# A minibinder against glucose-1-phosphate cytidylyltransferase

The starting design is a 63-residue minibinder that lays its third helix across glucose-1-phosphate cytidylyltransferase from Arachnia. Nothing here has been measured: every structure and every effect on binding is computed.

Target sequence: MKVVLFCGGYGMRMLGWSGEGLPKPLQLVGDLPLVVHVMSHYAAYGHTDFVLCLGHAADQIQDAVSLVVANHPRARHWNVEYLDTGMDTPIGERLWLARHLVAGEEMFFANYSDVLSDVSLDDMVERMKASPDAAAMMLAVRPNASFHVLDVREDETVAGFHCLTELPIRENGGYLILRQPFFDLLGDGRNLDVAFEALLASRQLIAYRHDGFWLPADTFKERALLDAMYDSGNVPWGRRDMVTVP

Starting binder: MTSKEYAERLAKKYFEPLGINADEMLEYVKENPDDPDLPEEVLEFVYQIDGQIRLIEMIERLR

Backbone model:
Amino acid sequence: MKVVLFCGGYGMRMLGWSGEGLPKPLQLVGDLPLVVHVMSHYAAYGHTDFVLCLGHAADQIQDAVSLVVANHPRARHWNVEYLDTGMDTPIGERLWLARHLVAGEEMFFANYSDVLSDVSLDDMVERMKASPDAAAMMLAVRPNASFHVLDVREDETVAGFHCLTELPIRENGGYLILRQPFFDLLGDGRNLDVAFEALLASRQLIAYRHDGFWLPADTFKERALLDAMYDSGNVPWGRRDMVTVP
Amino acid sequence: MTSKEYAERLAKKYFEPLGINADEMLEYVKENPDDPDLPEEVLEFVYQIDGQIRLIEMIERLR
Repeated sequence: MKVVLFCGGYGMRMLGWSGEGLPKPLQLVGDLPLVVHVMSHYAAYGHTDFVLCLGHAADQIQDAVSLVVANHPRARHWNVEYLDTGMDTPIGERLWLARHLVAGEEMFFANYSDVLSDVSLDDMVERMKASPDAAAMMLAVRPNASFHVLDVREDETVAGFHCLTELPIRENGGYLILRQPFFDLLGDGRNLDVAFEALLASRQLIAYRHDGFWLPADTFKERALLDAMYDSGNVPWGRRDMVTVP
Repeated sequence: MTSKEYAERLAKKYFEPLGINADEMLEYVKENPDDPDLPEEVLEFVYQIDGQIRLIEMIERLR
């Protein structure tokens, strides 16, 4: 199946200087860019046809990923398409602009370039095959934050006081599987959330519940944790043969 | 201002008072991500510079 990766968002901006920050897809975990760790997960399950939707720092990302892929011992058979989708483009519009590159696919993957997981892509594909009327599937993960939340009554008394992780709720963990009808739901605004909302009443949005490893690289603490895990040999999201480029 | 000039400013303002020189900034930030004397923008900048250096080193190894 083809894999569409969203690599076009702004990276972390450094206030107070004129230099450019490193684009988030190129943040290293060990010896490899974050986006290459994501690609390697799909490749481990036999999915080696990638579409990278670029925007911010498009040339830098393309040059770095191309160099790594060309020199990676397990990546020489990867097919990587680079699509410049613009700098200020919403994710749903990036997906829309990529539609011609996935037009022959009954199902395809779509994901962010900055989230790592140990999810079984084979199990996700089997679940999606078992639901032929589903237009989309998303990974459903436990909340990443531990804030307490309040259930407040109309009289301003508190009815509930819960740690977020204790509630029967799940976050959208990415790792999407999409079918072609999903494109028709993006609307004029090319909004990914509008498309998901349109599928709720018809039960055409399904979830794959995942309780294993899942961590975004949004904060420096998360990136530091991923790098420390890699350095200690604890790499649940990948394979150890990805540690160095020969 | 340049990344080098900004780095020198941050080193003087936030790391010198801790007895930490420029060569030790990255290690200190990795070991002390919750240090109340270090604003989040300082921590993020140090990580960004380290990331750029590591990317350049990776590219040089692959050439």

Target residues are always labelled as such, and the rest are the binder's. Early in helix 3, L43 and Y47 lie against target F220. Midway, Q48 and Q52 hydrogen-bond to the backbone of target L22 and E20, while R54 forms a salt bridge with target D227. Further along, L55, M58, I59 and L62 cover a hydrophobic patch that includes target L26, P33, L67 and V68. Near the binder's N-terminus, M1 and Y6 hold the target loop around W17.

## Step 1: I20->M and L38->I

Against the starting design, I20->M with L38->I is predicted to make a better binder, and both are carried forward. These loop positions make no lasting contact with the target before or after, although M58 now reaches target L28. The replacements may adjust the packing behind helix 3, but their contributions cannot be separated.

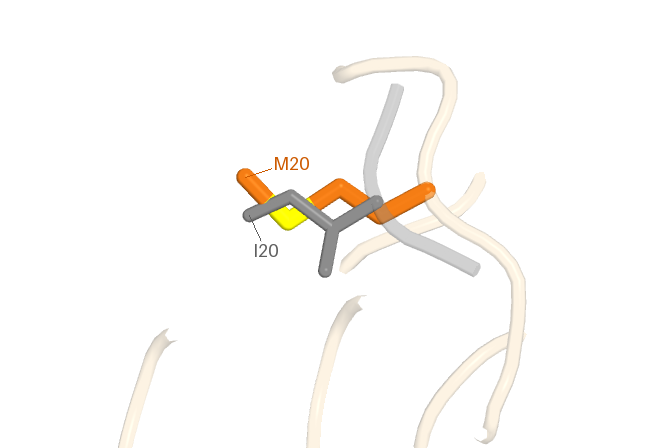
I20->M, with the old side chain in gray overlaid on the new pose and the new one in orange; target residues, blue in close-ups, are too distant to appear. The close-ups each come from a single predicted structure, whose polar contacts are dashed; a bond that most other predictions lack is treated as absent in the text.

## Step 2: R54->N and L62->N

With R54->N and L62->N, engagement with the target likely fades sharply, and the pair is dropped. The variant cannot be placed reliably, so we can only consider what is removed. R54 lay against target L28, bonded to the backbone of target G30 and paired with target D227. L62 covered target L67, V68, N71 and V245. Short, neutral and polar, asparagine seems ill suited to either job, though either loss could dominate.

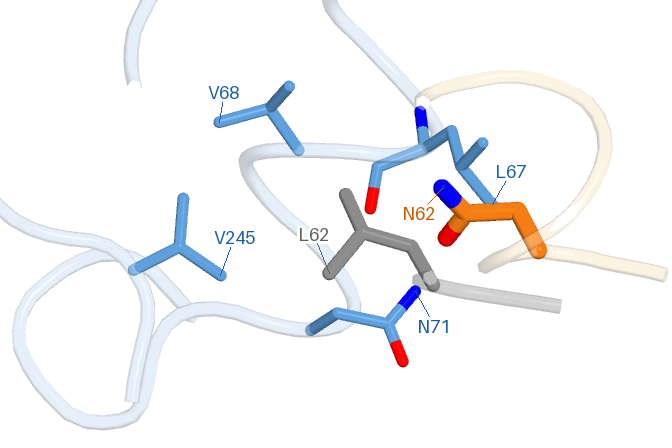
L62->N, overlaid on the earlier pose, with target L67, V68, N71 and V245.

## Step 3: S3->P and L43->D

Given S3->P and L43->D, predicted affinity rises greatly, and both join the best design so far. Proline touches target W17 just as serine did. D43 keeps leucine's contact with target F220, adds target T219, and hydrogen-bonds to the backbone of target F220 and K221.

Those two residues begin a target helix, where free backbone NH groups welcome a carboxylate. V29 and K30 also settle against target F220, and the Y47 backbone bonds to target Q27. Helix capping is an attractive explanation, though this step does not separate it from the proline.

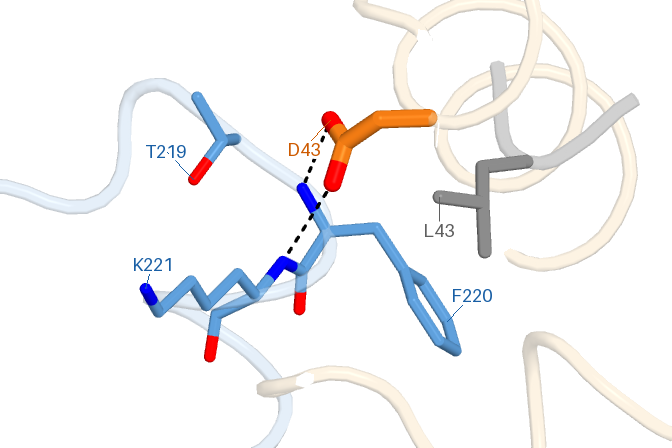
L43->D beside target T219, F220 and K221.

## Step 4: L55->R and M58->I

Adding L55->R and M58->I is expected to make binding much weaker, so neither is kept. L55 sat on target L26 and L28, whereas arginine turns toward target L22 and Q60, hydrogen-bonding to the latter. Isoleucine at 58 retains target L28 but exchanges target P33 and V68 for D31. Hydrogen bonds from Y47 and Q48 are lost too. The new polar contact presumably cannot repay the lost hydrophobic packing.

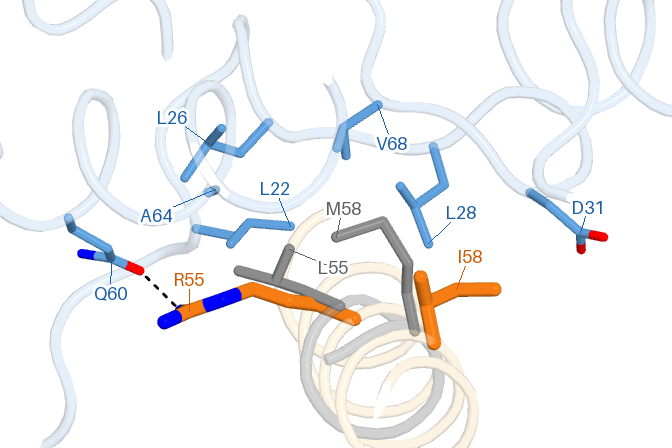
L55->R and M58->I among target L22, L26, L28, D31, Q60, A64 and V68.

## Step 5: L26->F

Compared with the best design so far, L26->F is predicted to give a better binder, and it is retained. The binder's position 26 lies in helix 2, and neither side chain contacts the target persistently. The larger ring might steady the binder's own fold, but the interface contacts do not explain the gain.

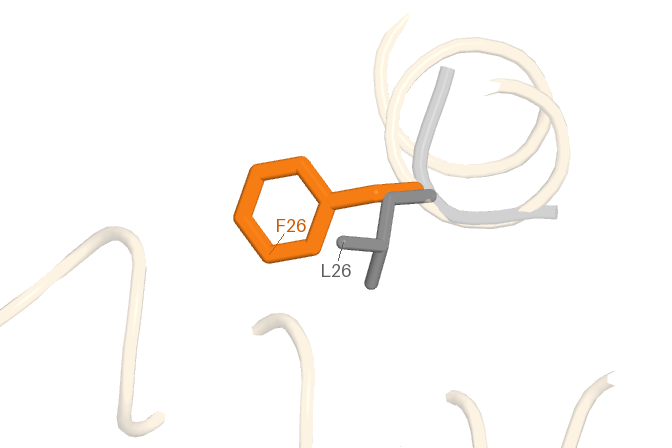
L26->F in the binder, with no target residue near enough to draw.

## Step 6: Y47->H

The Y47->H variant's modelled hold on the target weakens greatly, and tyrosine stays. Y47 touches target Q27, R223 and the whole stretch from A217 to F220, with hydrogen bonds to target Q27 and the A217 backbone. Histidine keeps only target F220, from which V29 and K30 withdraw. The smaller, more polar ring probably cannot fill this site.

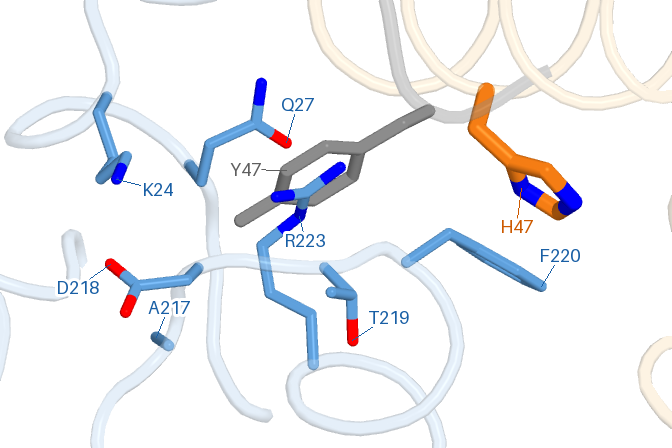
Y47->H with target K24, Q27, A217 to F220 and R223.

## Step 7: K30->H and M58->Y

With K30->H and M58->Y, affinity is expected to decrease, and both are set aside. In helix 2, histidine meets target F220 as lysine did. Tyrosine preserves methionine's contacts with target L28, P33 and V68 and adds a hydrogen bond to the backbone of target D31. The contacts alone do not account for the decline; perhaps flexible methionine fits more comfortably, or the cost lies with histidine.

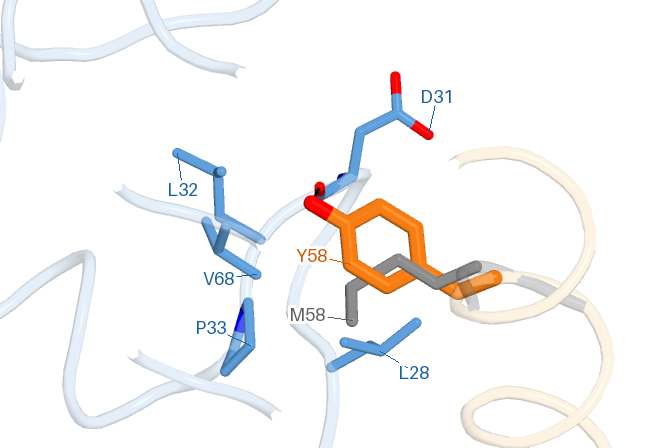
M58->Y with target L28, D31, L32, P33 and V68.

## Step 8: P3->Y and V29->Y

Introducing P3->Y and V29->Y makes predicted binding far weaker, and the pair is discarded. Position 3 still rests on target W17. Y29, however, only grazes target F220, where valine sat snugly, and K30 loses that contact as well. A bulky ring at 29 may displace helix 2, although a cost at position 3 cannot be excluded.

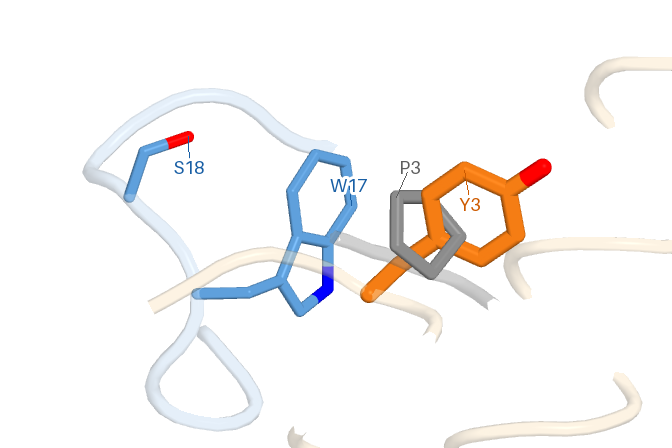
P3->Y beside target W17 and S18.

## Step 9: K4->E

K4->E is predicted to leave binding essentially unchanged, and it is not adopted. Neither residue at this helix 1 position has a stable target partner, which may be why reversing the charge matters so little. E44 loses touch with target R13 at no evident cost.

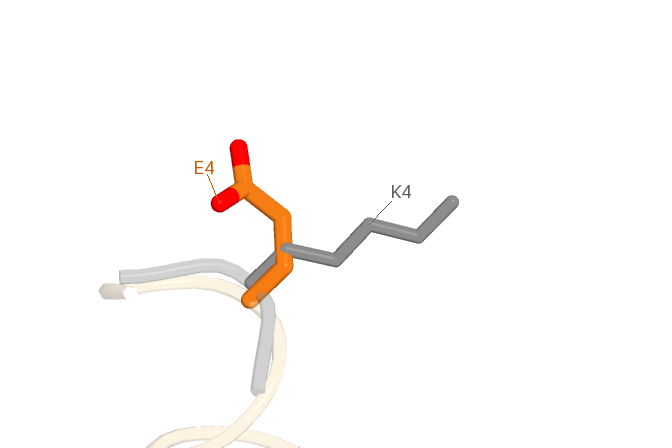
K4->E, with no target residue close enough to show.

## Step 10: P3->L and Y47->F

With P3->L and Y47->F, computed engagement remains about steady, so the best design so far stands. Leucine maintains the contact with target W17, which I49 now also reaches. Phenylalanine gives up target A217, including the hydrogen bond, but keeps tyrosine's other partners. Set beside the histidine result, this suggests that the large hydrophobic ring matters more than its hydroxyl.

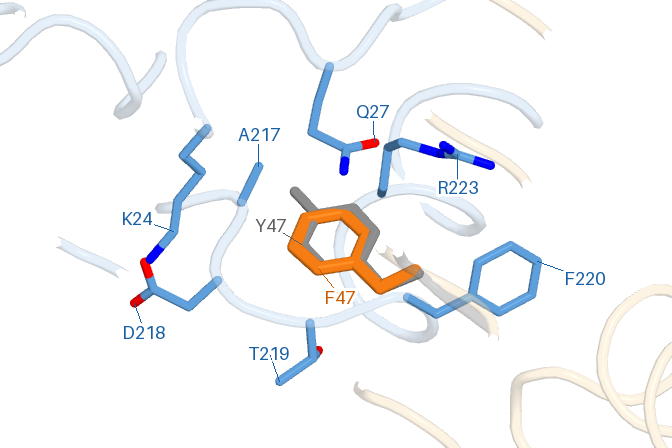
Y47->F with target K24, Q27, A217 to F220 and R223.

## Step 11: P3->V and Q48->F

After P3->V and Q48->F, affinity is predicted to fall, and neither goes forward. Valine still lies against target W17. Phenylalanine at 48 spreads onto target M12, M14 and E20, but leaves target L15 and cannot reproduce glutamine's hydrogen bond to the backbone of target L22. M1 also loses a bond to target S18. This loop may need a polar partner more than extra packing.

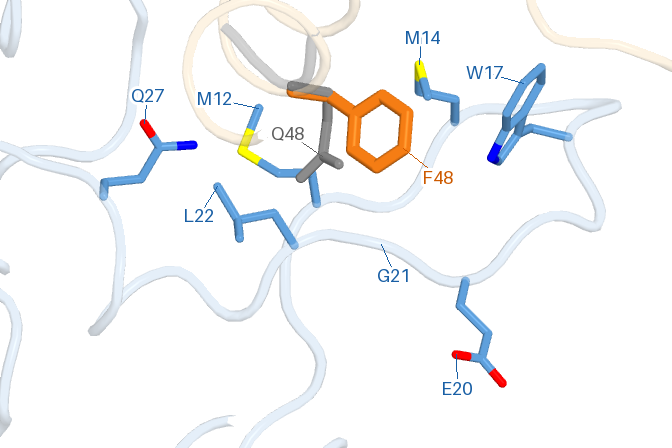
Q48->F among target M12, M14, W17, E20, G21, L22 and Q27.

## Step 12: T2->S and E40->W

Adding T2->S and E40->W is expected to make little difference to binding, and they are left out. Serine, like threonine, just brushes target W17 and S18. At the start of helix 3, E40 had no regular partner, and tryptophan merely skims target R13. Both positions appear too peripheral to contribute much.

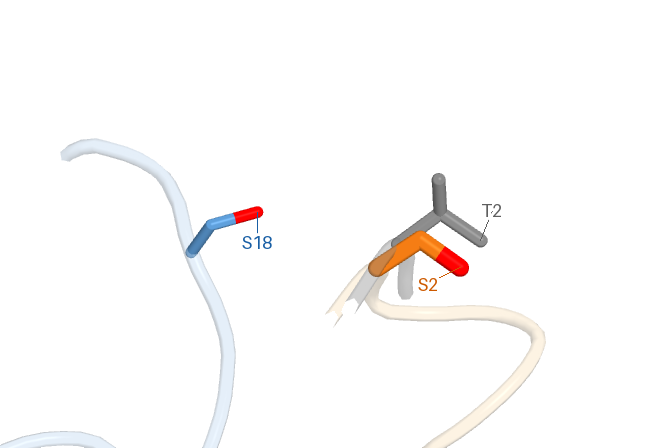
T2->S beside target S18.

## Step 13: Q48->F

On its own, Q48->F is predicted to yield a poorer binder, so glutamine remains. The ring contacts target M12, W17, G21 and L22, but the bond to the target L22 backbone again disappears. Although Y6 gains a hydrogen bond to target L15, M1 loses its bonds to target S18 and Q52 its bond to target E20. This replacement suffices for a decline without P3->V, plausibly because it unsettles the hydrogen bonding along the loop.

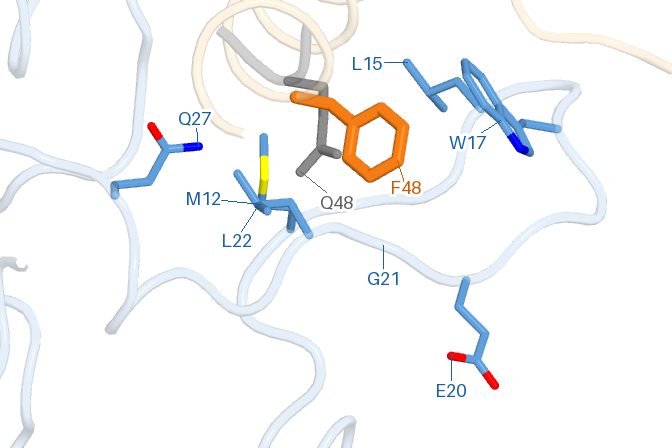
Q48->F with target M12, L15, W17, E20, G21, L22 and Q27.

## Step 14: D43->L and Y47->A

With D43->L and Y47->A, predicted engagement drops steeply, and the variant is rejected. Each position is left touching only target F220. Leucine cannot cap the target helix, and alanine has no ring to span the site between target Q27 and R223. V29 and K30 also come away from target F220. Both replacements probably hurt, in unknown proportions.

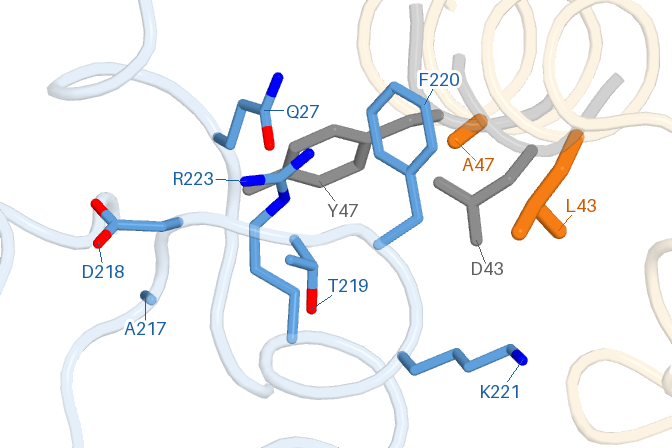
D43->L and Y47->A with target Q27, A217 to K221 and R223.

## Step 15: P3->L

With P3->L alone, affinity is expected to stay put, and proline is kept. Leucine takes over the contact with target W17, and I49 again joins it. Since losing proline costs nothing evident, the large gain in step 3 more plausibly comes from D43, although serine is never compared with proline in isolation.

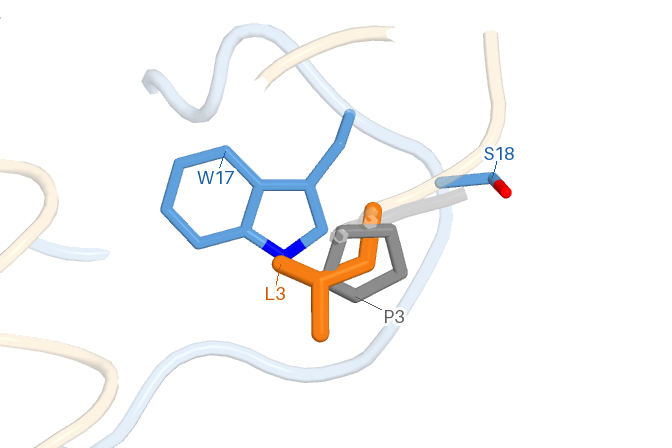
P3->L beside target W17 and S18.

## Step 16: D43->N and L55->F

The computed effect of D43->N with L55->F is greatly reduced engagement, and neither is retained. Asparagine is about the size of aspartate, yet it loses target T219 and the backbone bonds to target F220 and K221, which suggests that the cap depends on the carboxylate. V29, K30 and V46 all leave target F220. Meanwhile, phenylalanine at 55 keeps target L26 but trades target L28 for L22 and A64, so it may share the blame.

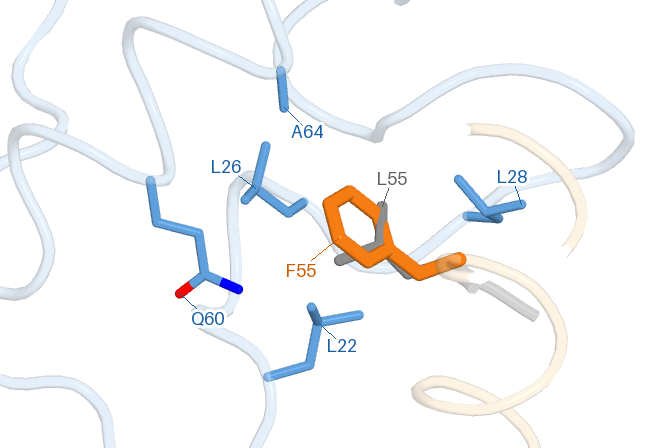
L55->F among target L22, L26, L28, Q60 and A64.

## The design with S3->P, I20->M, L26->F, L38->I and L43->D

The best design overall is the one reached in step 5. It is predicted to bind far better than the start, and its interface is modelled with confidence.

Final binder: MTPKEYAERLAKKYFEPLGMNADEMFEYVKENPDDPDIPEEVDEFVYQIDGQIRLIEMIERLR

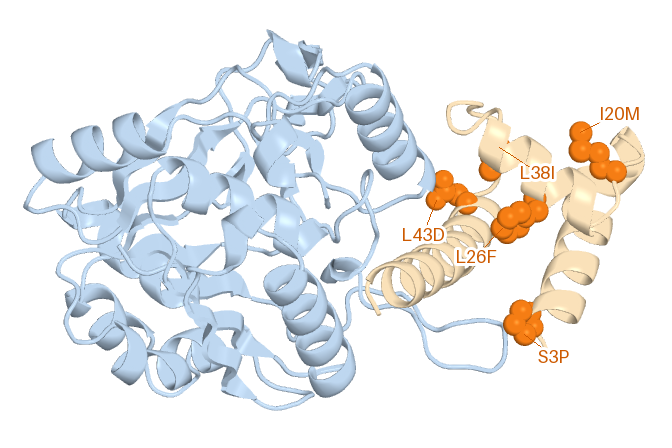
The final complex, with the target pale blue, the binder pale orange and the side chains that differ from the start as orange spheres.

## What this target wants from a binder

The predictions favor a helix anchored along its length. At one end, they favor aspartate at 43 to cap the target helix at F220 and K221, and tyrosine or phenylalanine at 47 to fill the neighbouring site. V29 and K30 flank target F220, and their withdrawal accompanies several of the largest predicted losses.

In the middle, the preference is for glutamine at 48 to bond to the target's loop backbone. Toward the other end, it is for arginine at 54 to reach target D227, and for aliphatic side chains, L55, M58 and L62, over the hydrophobic patch. The evidence for these last four comes only from paired replacements.

The predictions argue against leucine or asparagine at 43, histidine or alanine at 47, and phenylalanine at 48. Less directly, they discourage polar residues at 55 and 62 and bulky rings at 29, 55 and 58. Positions 2, 4 and 40 tolerate the replacements tried, and position 3 accepts leucine. Away from the interface, the predictions favor F26 and the pair M20 and I38, possibly because they support the helix that carries most of the contacts.